Side-chain swaps in a nanobody designed against a DUF5675 protein

The target is a DUF5675 domain-containing protein from Cyclobacteriaceae.

Target sequence: MILQLFRKYRPEKTVGFLMAEGKLITKTIEQTRIFPTPCIKEGKYEVLLKYNERRGWYLQIDNEPPDKYTIAPLDKGKYVPLLGIAPVLHWDRDVKFSKLATFKVLEALEKVFASGDRVWLEITEGDQDFLEDD

Starting nanobody, numbered sequentially rather than by an antibody scheme: QVQLVESGGGLVQAGGSLRLSCAASGYTSSIDAIGWFRQAPGKEREGVAAMILELGVRLYADSVKGRFTISRDKGKNTVYLQMDSLKPEDTATYYCAANLEDSPNFGYDQWGQGTQVTVSS

Modelled complex:
Amino acid sequence: MILQLFRKYRPEKTVGFLMAEGKLITKTIEQTRIFPTPCIKEGKYEVLLKYNERRGWYLQIDNEPPDKYTIAPLDKGKYVPLLGIAPVLHWDRDVKFSKLATFKVLEALEKVFASGDRVWLEITEGDQDFLEDD
Amino acid sequence: QVQLVESGGGLVQAGGSLRLSCAASGYTSSIDAIGWFRQAPGKEREGVAAMILELGVRLYADSVKGRFTISRDKGKNTVYLQMDSLKPEDTATYYCAANLEDSPNFGYDQWGQGTQVTVSS
Repeated sequence: MILQLFRKYRPEKTVGFLMAEGKLITKTIEQTRIFPTPCIKEGKYEVLLKYNERRGWYLQIDNEPPDKYTIAPLDKGKYVPLLGIAPVLHWDRDVKFSKLATFKVLEALEKVFASGDRVWLEITEGDQDFLEDD
Repeated sequence: QVQLVESGGGLVQAGGSLRLSCAASGYTSSIDAIGWFRQAPGKEREGVAAMILELGVRLYADSVKGRFTISRDKGKNTVYLQMDSLKPEDTATYYCAANLEDSPNFGYDQWGQGTQVTVSS
């Protein structure tokens, strides 16, 4: 399965649409590309299902160094993730729905992971007109 | 405020089956997800399976895919782990754990006491 992330680089954060099979799954937020710890570079990455006691079950974006980037909810009280991709319902408000949005990503991947098939994430800059405000 | 109790462990021969239960009590409406973990002596605890309750999403570790099935009793606050085609390497203490609604991520805030599964060759 191929996930597609189409993003727009705002001054304060990177916003995007996460798509699968031509369907929108969620909106996303990432760090800016000019920050000392920027959003992950555009490209193609494998997405792995991982676990530990601190994070629970989580989605790792396979790159170097390992475990640096994930698809995971925003931390409570945060509006921009330090690292990785935060699924959200809205770009500019209400971070409490980031966990629900992340559950929708996991739901979309359930059958693919259950079958043992691989998941790929393609990250590209989207059309400016297509990435309008919420 | 949430308590979890595992049951159904025991001794079984390789190729056999067991069904583990995770019974939740207390403020069970606060539970977003139930996970199963296992720990063998001298090893780190590892994830086995999880269920996101409201969406019915099921997740499995690669080592158990096709052999283990997580399920829920809709009439009770109980999650099951059906373990088929058991191997000696499945021998471990099995824990269920809960991810709570107010947790910002999928970390597990409440843990059961564990149930022993021993698979003899």

All structures and effects described here come from calculation, and none has been measured in the laboratory.

The first candidate carries P104W and N105Q in CDR3, and computed binding goes up. Binder Pro104 rests against target Lys76, whereas the larger tryptophan lies along target Arg54, Arg55 and Asp75 and hydrogen-bonds to Asp75. Gln105 reaches further than the loosely engaged asparagine, bonding to target Arg55, Asp75 and the Pro73 backbone. These gains plausibly outweigh a lost backbone hydrogen bond from binder Ser103 to target Lys99. The candidate becomes the incumbent, the design to beat.

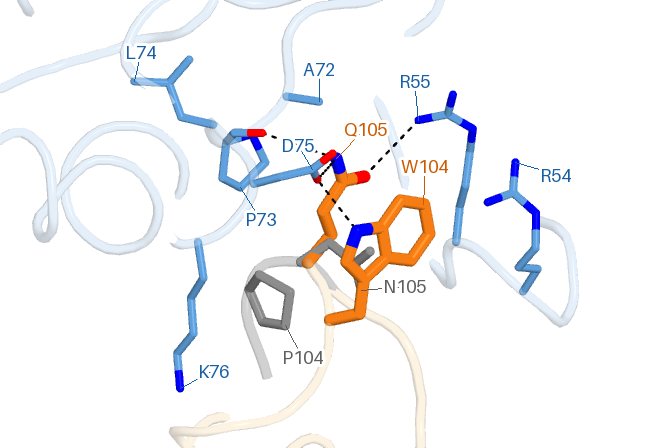
P104W and N105Q near target Arg54, Arg55 and Asp75, with old side chains gray, new ones orange and target residues blue. Here and below, any dashes link polar atoms that lie close in one sampled model; a bond that most other predictions lack is treated as absent in the text.

Combining L55I in CDR2 with F106L and G107P in CDR3 gives a candidate that scores far below the incumbent. It has no reliable modelled pose. In the incumbent, binder Leu55 lies against target Phe103 and Glu107, and binder Phe106 sits among target Pro73, Lys99, Thr102, Phe103 and Leu106. Altered packing or a loop stiffened by proline could be responsible, and all three swaps are dropped.

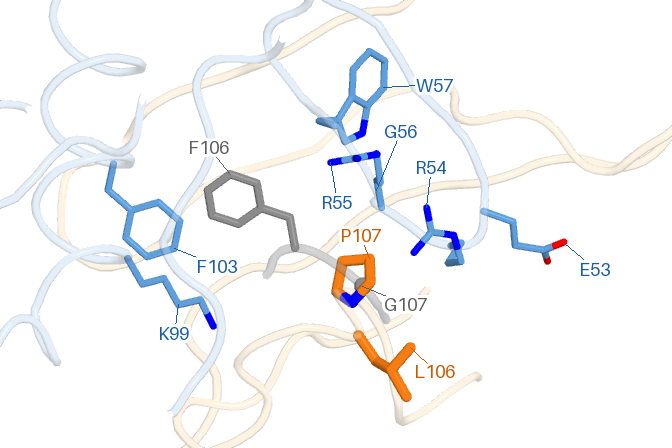
F106L and G107P laid onto the earlier pose, near target Trp57, Lys99 and Phe103.

With Q105E and F106D, predicted affinity decreases sharply. No dependable complex emerges, so the incumbent stays. Glutamate would put a negative charge where binder Gln105 bonds to the acidic target Asp75, and aspartate would put another in the largely nonpolar site of binder Phe106. Either could be costly.

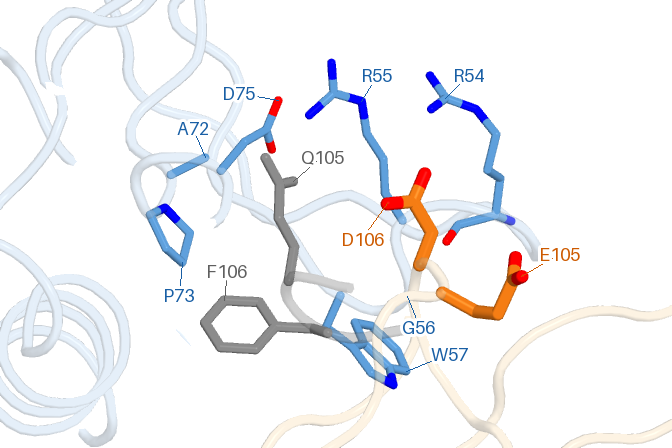
Q105E and F106D laid onto the earlier pose, near target Arg55, Pro73 and Asp75.

The single CDR3 swap G107Q is favored by the calculation and is carried forward. Binder Gly107 only grazes target Arg54, Arg55 and Gly56, and glutamine is just as loosely associated with the arginines. The contacts do not explain the gain, although replacing glycine may restrain the loop.

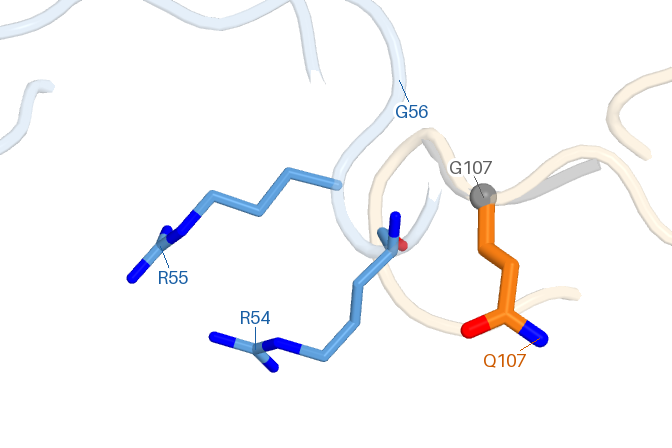
G107Q beside target Arg54, Arg55 and Gly56.

A candidate with E101G, S103N and W104P, all in CDR3, is predicted to bind more tightly. Binder position 101 stays marginal, but Asn103 restores the backbone hydrogen bond to target Lys99. The returning proline trades the tryptophan's contacts for packing on target Lys76, so the large ring is evidently dispensable. Elsewhere, binder Arg45 gains packing on target Glu53 and binder Gln105 bonds to the target Leu74 backbone, while binder Asp32 loses packing on Lys99. The three swaps enter the incumbent together, their shares of the gain unresolved.

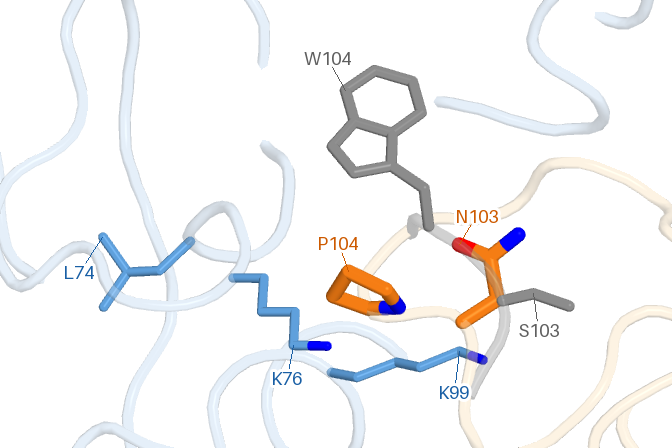
W104P and S103N near target Leu74, Lys76 and Lys99, with the old binder laid onto the new pose.

L59A, in CDR2, sends computed binding steeply down. Binder Leu59 covers target Leu49 and Trp57, and the alanine variant cannot be placed with confidence. A methyl group is probably too small to bury this hydrophobic patch. Leucine is retained.

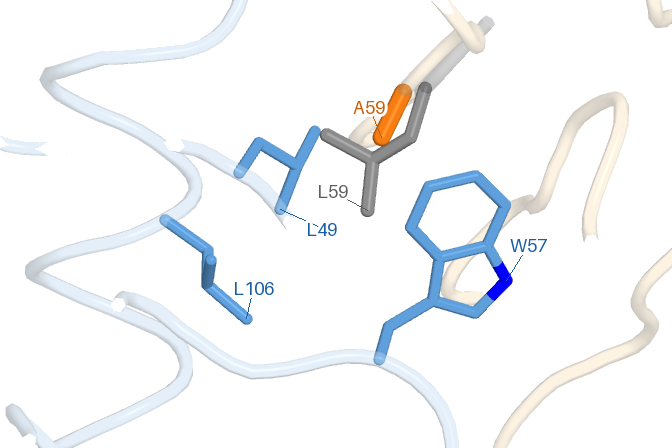
L59A near target Leu49, Trp57 and Leu106.

The CDR3 swap N103D is strongly disfavored by the calculation. Binder Asn103 bonds through its backbone to target Lys99, while the similarly sized aspartate yields no trustworthy pose. An acid might seem a natural partner for lysine, and the contacts do not account for the failure. Asparagine stays.

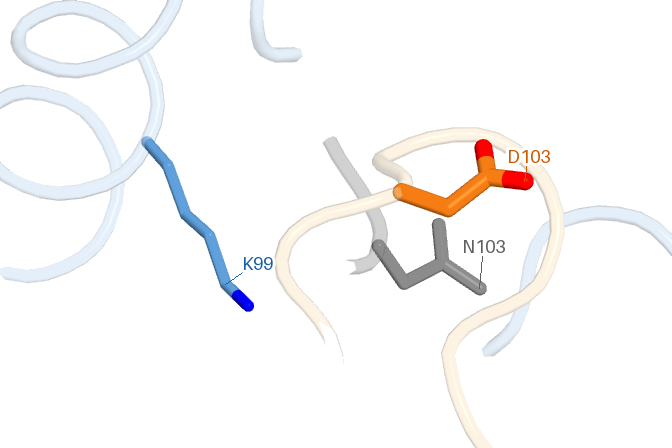
N103D beside target Lys99.

Predicted affinity increases with Q105G and F106M in CDR3. Glycine gives up the hydrogen bonds of binder Gln105 to target Pro73, Leu74 and Asp75. Methionine keeps the phenylalanine's packing on target Pro73, Lys99 and Phe103, though not on Thr102 or Leu106. Binder Leu59 now reaches target Leu106 and binder Asp32 packs on Lys99 again, while binder Arg45 loses its packing on target Glu53. A more pliable loop may seat the binder better despite the lost bonds. The pair becomes part of the incumbent.

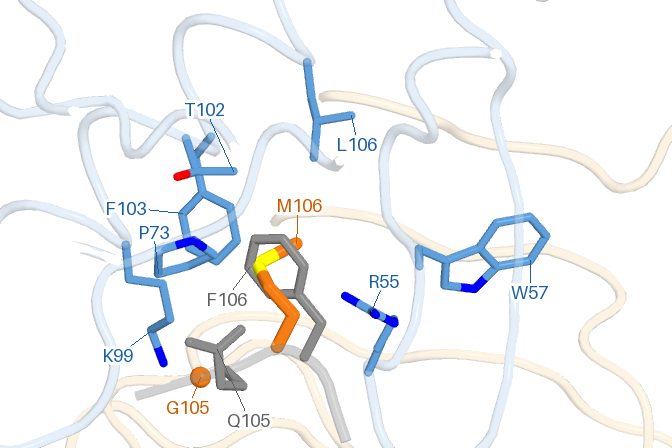
Q105G and F106M near target Pro73, Lys99 and Phe103.

D32E in CDR1, paired with G101H in CDR3, leaves computed binding essentially unchanged. Like binder Asp32, glutamate forms a salt bridge with target Lys99 and lies against target Phe103, though it no longer packs on the lysine. Histidine, like glycine, only brushes Lys99. The charge pairing appears to tolerate either acid, and the incumbent stands.

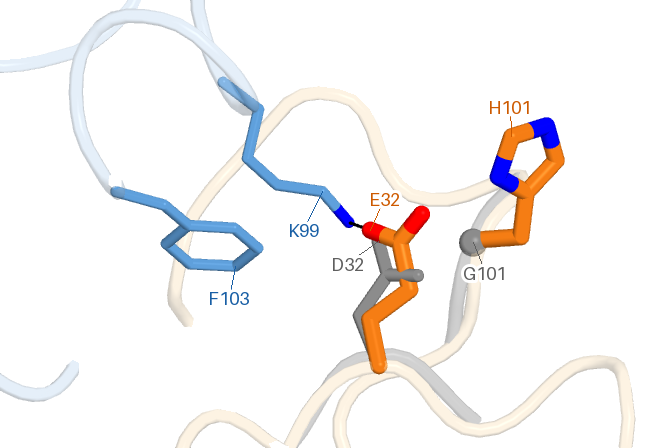
D32E and G101H near target Lys99 and Phe103.

The candidate bearing R58K in CDR2 and N103S in CDR3 is predicted to bind more weakly. Binder Lys58 keeps the backbone hydrogen bond to target Glu110 but lacks the arginine's salt bridge. Serine loses the backbone bond of binder Asn103 to target Lys99, and binder Met106 also stops packing on that lysine. Neither swap is kept.

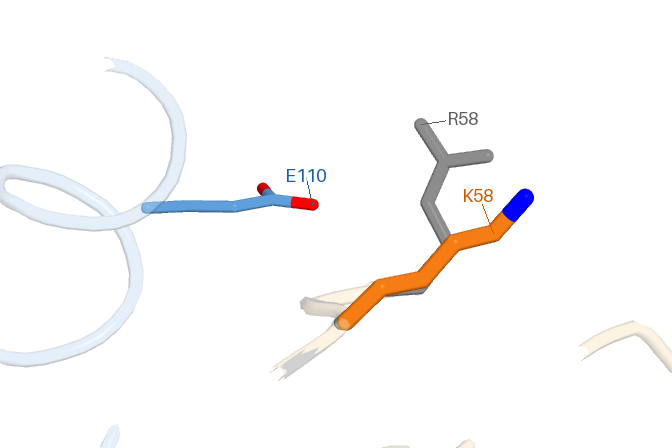
R58K beside target Glu110.

On its own, R58K scores level with the incumbent. Again the salt bridge to target Glu110 disappears and the backbone bond survives, and here binder Met106 adds packing on target Thr102. The salt bridge therefore seems expendable, which points to N103S and the loosened hold on target Lys99 as the likelier cause of the preceding decrease. The incumbent keeps arginine.

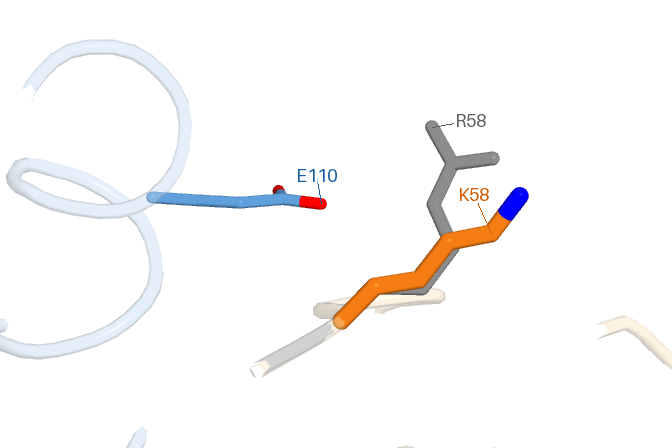
R58K as a lone swap, beside target Glu110.

Computed binding goes down with L55F in CDR2 and Y108F in CDR3. At binder position 55, the ring keeps the leucine's contacts with target Phe103 and Glu107 but exchanges target Lys104 for target Leu100. Binder Phe108 lies on target Trp57 just as tyrosine does. The bulkier residue at 55 may fit the helix less well, although the lost hydroxyl at 108 could also matter. Both swaps are discarded.

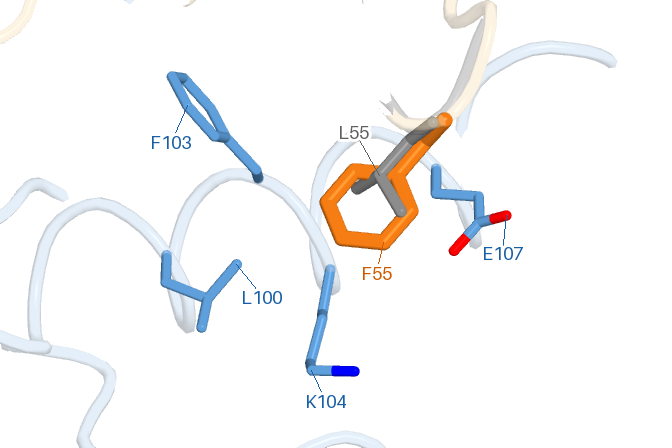
L55F near target Leu100, Phe103, Lys104 and Glu107.

V57S, in CDR2, makes no appreciable difference to predicted affinity. Binder Val57 nestles against target Leu106, Glu107 and Glu110, whereas the smaller, polar serine hardly engages them. Binder Leu55 loses target Lys104, and binder Arg58 loses its salt bridge. The framework may compensate: its Gly47 forms a backbone-to-backbone hydrogen bond with target Tyr51, its Arg45 packs on target Glu53, and its Phe37 shifts from target Tyr51 to Asn52. Valine remains in the incumbent.

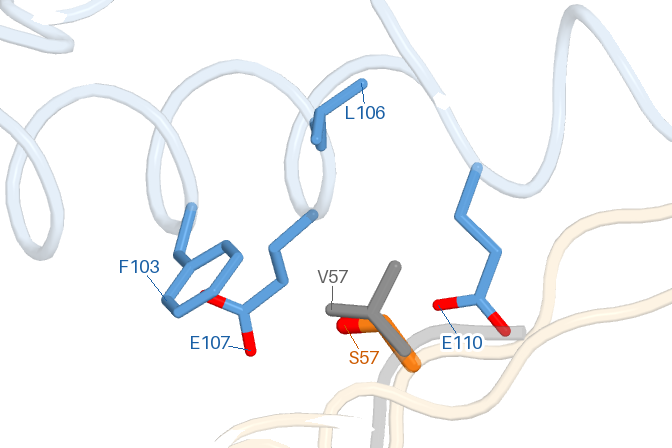
V57S near target Leu106, Glu107 and Glu110.

A candidate combining A33S in CDR1 with G56E in CDR2 scores above the incumbent and replaces it. Neither alanine nor serine at binder position 33 makes lasting contact with the target, and position 56 only skims target Glu110 before and after. The visible gain lies elsewhere, as binder Tyr108 adds packing on target Tyr51. The effect is presumably indirect, perhaps through loop shape, and cannot be assigned to either swap.

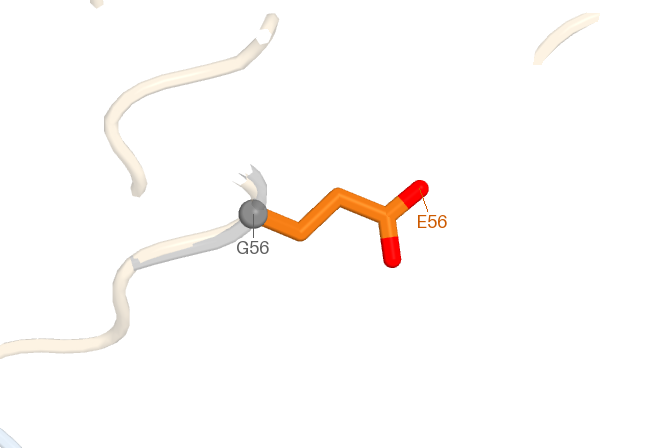
G56E, with no target residue close enough to be drawn.

With A50S in CDR2 and Y108F in CDR3, computed binding holds steady. Binder Ser50 keeps the alanine's packing on target Trp57 and adds a hydrogen bond to it. Binder Phe108 preserves the tyrosine's contacts with target Tyr51 and Trp57. Unless the two effects cancel, the tyrosine hydroxyl matters little, which casts further suspicion on the earlier L55F. The incumbent is unchanged.

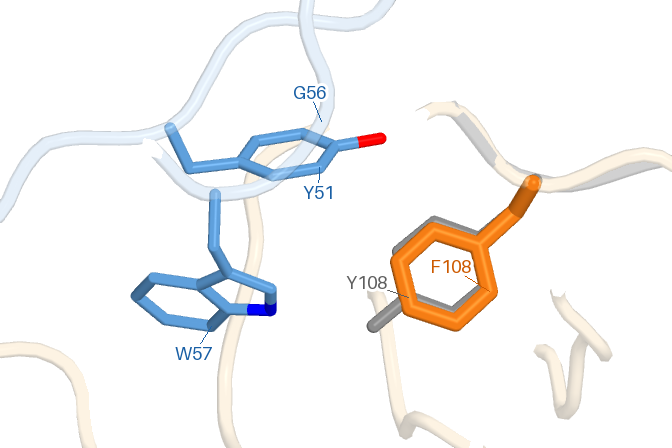
Y108F near target Tyr51, Gly56 and Trp57.

The CDR3 swap Y108R is predicted to bind far more weakly. Binder Tyr108 lies against the rings of target Tyr51 and Trp57, and with arginine no credible pose is found. The site probably needs a neutral ring, and a positive charge may be unwelcome near target Arg54 and Arg55. The swap is rejected.

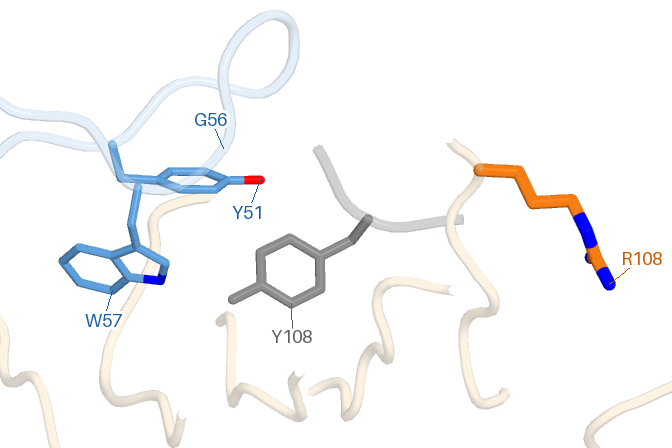
Y108R laid onto the earlier pose, near target Tyr51, Gly56 and Trp57.

The best design overall is the incumbent established by A33S and G56E. It also differs from the start by E101G, S103N, N105G, F106M and G107Q, with position 104 back at proline. It is predicted to bind far more tightly than the starting nanobody, and its interface is modelled with confidence.

Final sequence: QVQLVESGGGLVQAGGSLRLSCAASGYTSSIDSIGWFRQAPGKEREGVAAMILELEVRLYADSVKGRFTISRDKGKNTVYLQMDSLKPEDTATYYCAANLGDNPGMQYDQWGQGTQVTVSS

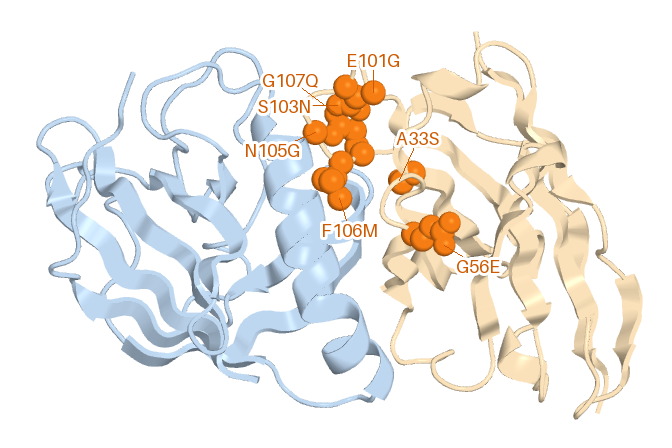
The final complex, with the target pale blue, the binder pale orange and side chains that differ from the start as orange spheres.

The predictions favor a binder that covers the target's exposed nonpolar side chains. Around target Leu49, Tyr51 and Trp57, this means a sizeable hydrophobe such as leucine at binder position 59, an aromatic ring at 108 and a small residue at 50, with framework Phe37 alongside. Against the target helix bearing Phe103 and Leu106, the favored design places Ile52 and Leu55. At binder position 106, methionine and phenylalanine both fill the space between that helix and target Pro73.

Target Lys99 is the main polar anchor in the models. It pairs with an acid at binder position 32 and hydrogen-bonds to binder Asn99 and the backbones of binder Leu100 and Asn103, with asparagine the preferred residue at 103. Glutamine is favored over glycine at binder position 107. Binder positions 57 and 58 tolerate serine and lysine respectively, and extra hydrogen bonds from 104 and 105 are not required.

The calculations argue most clearly against alanine at binder position 59, aspartate at 103 and arginine at 108. Serine at 103 is probably also a step backward. Isoleucine or phenylalanine at 55, glutamate at 105, leucine or aspartate at 106 and proline at 107 warrant caution, although each appears only in a disfavored combination.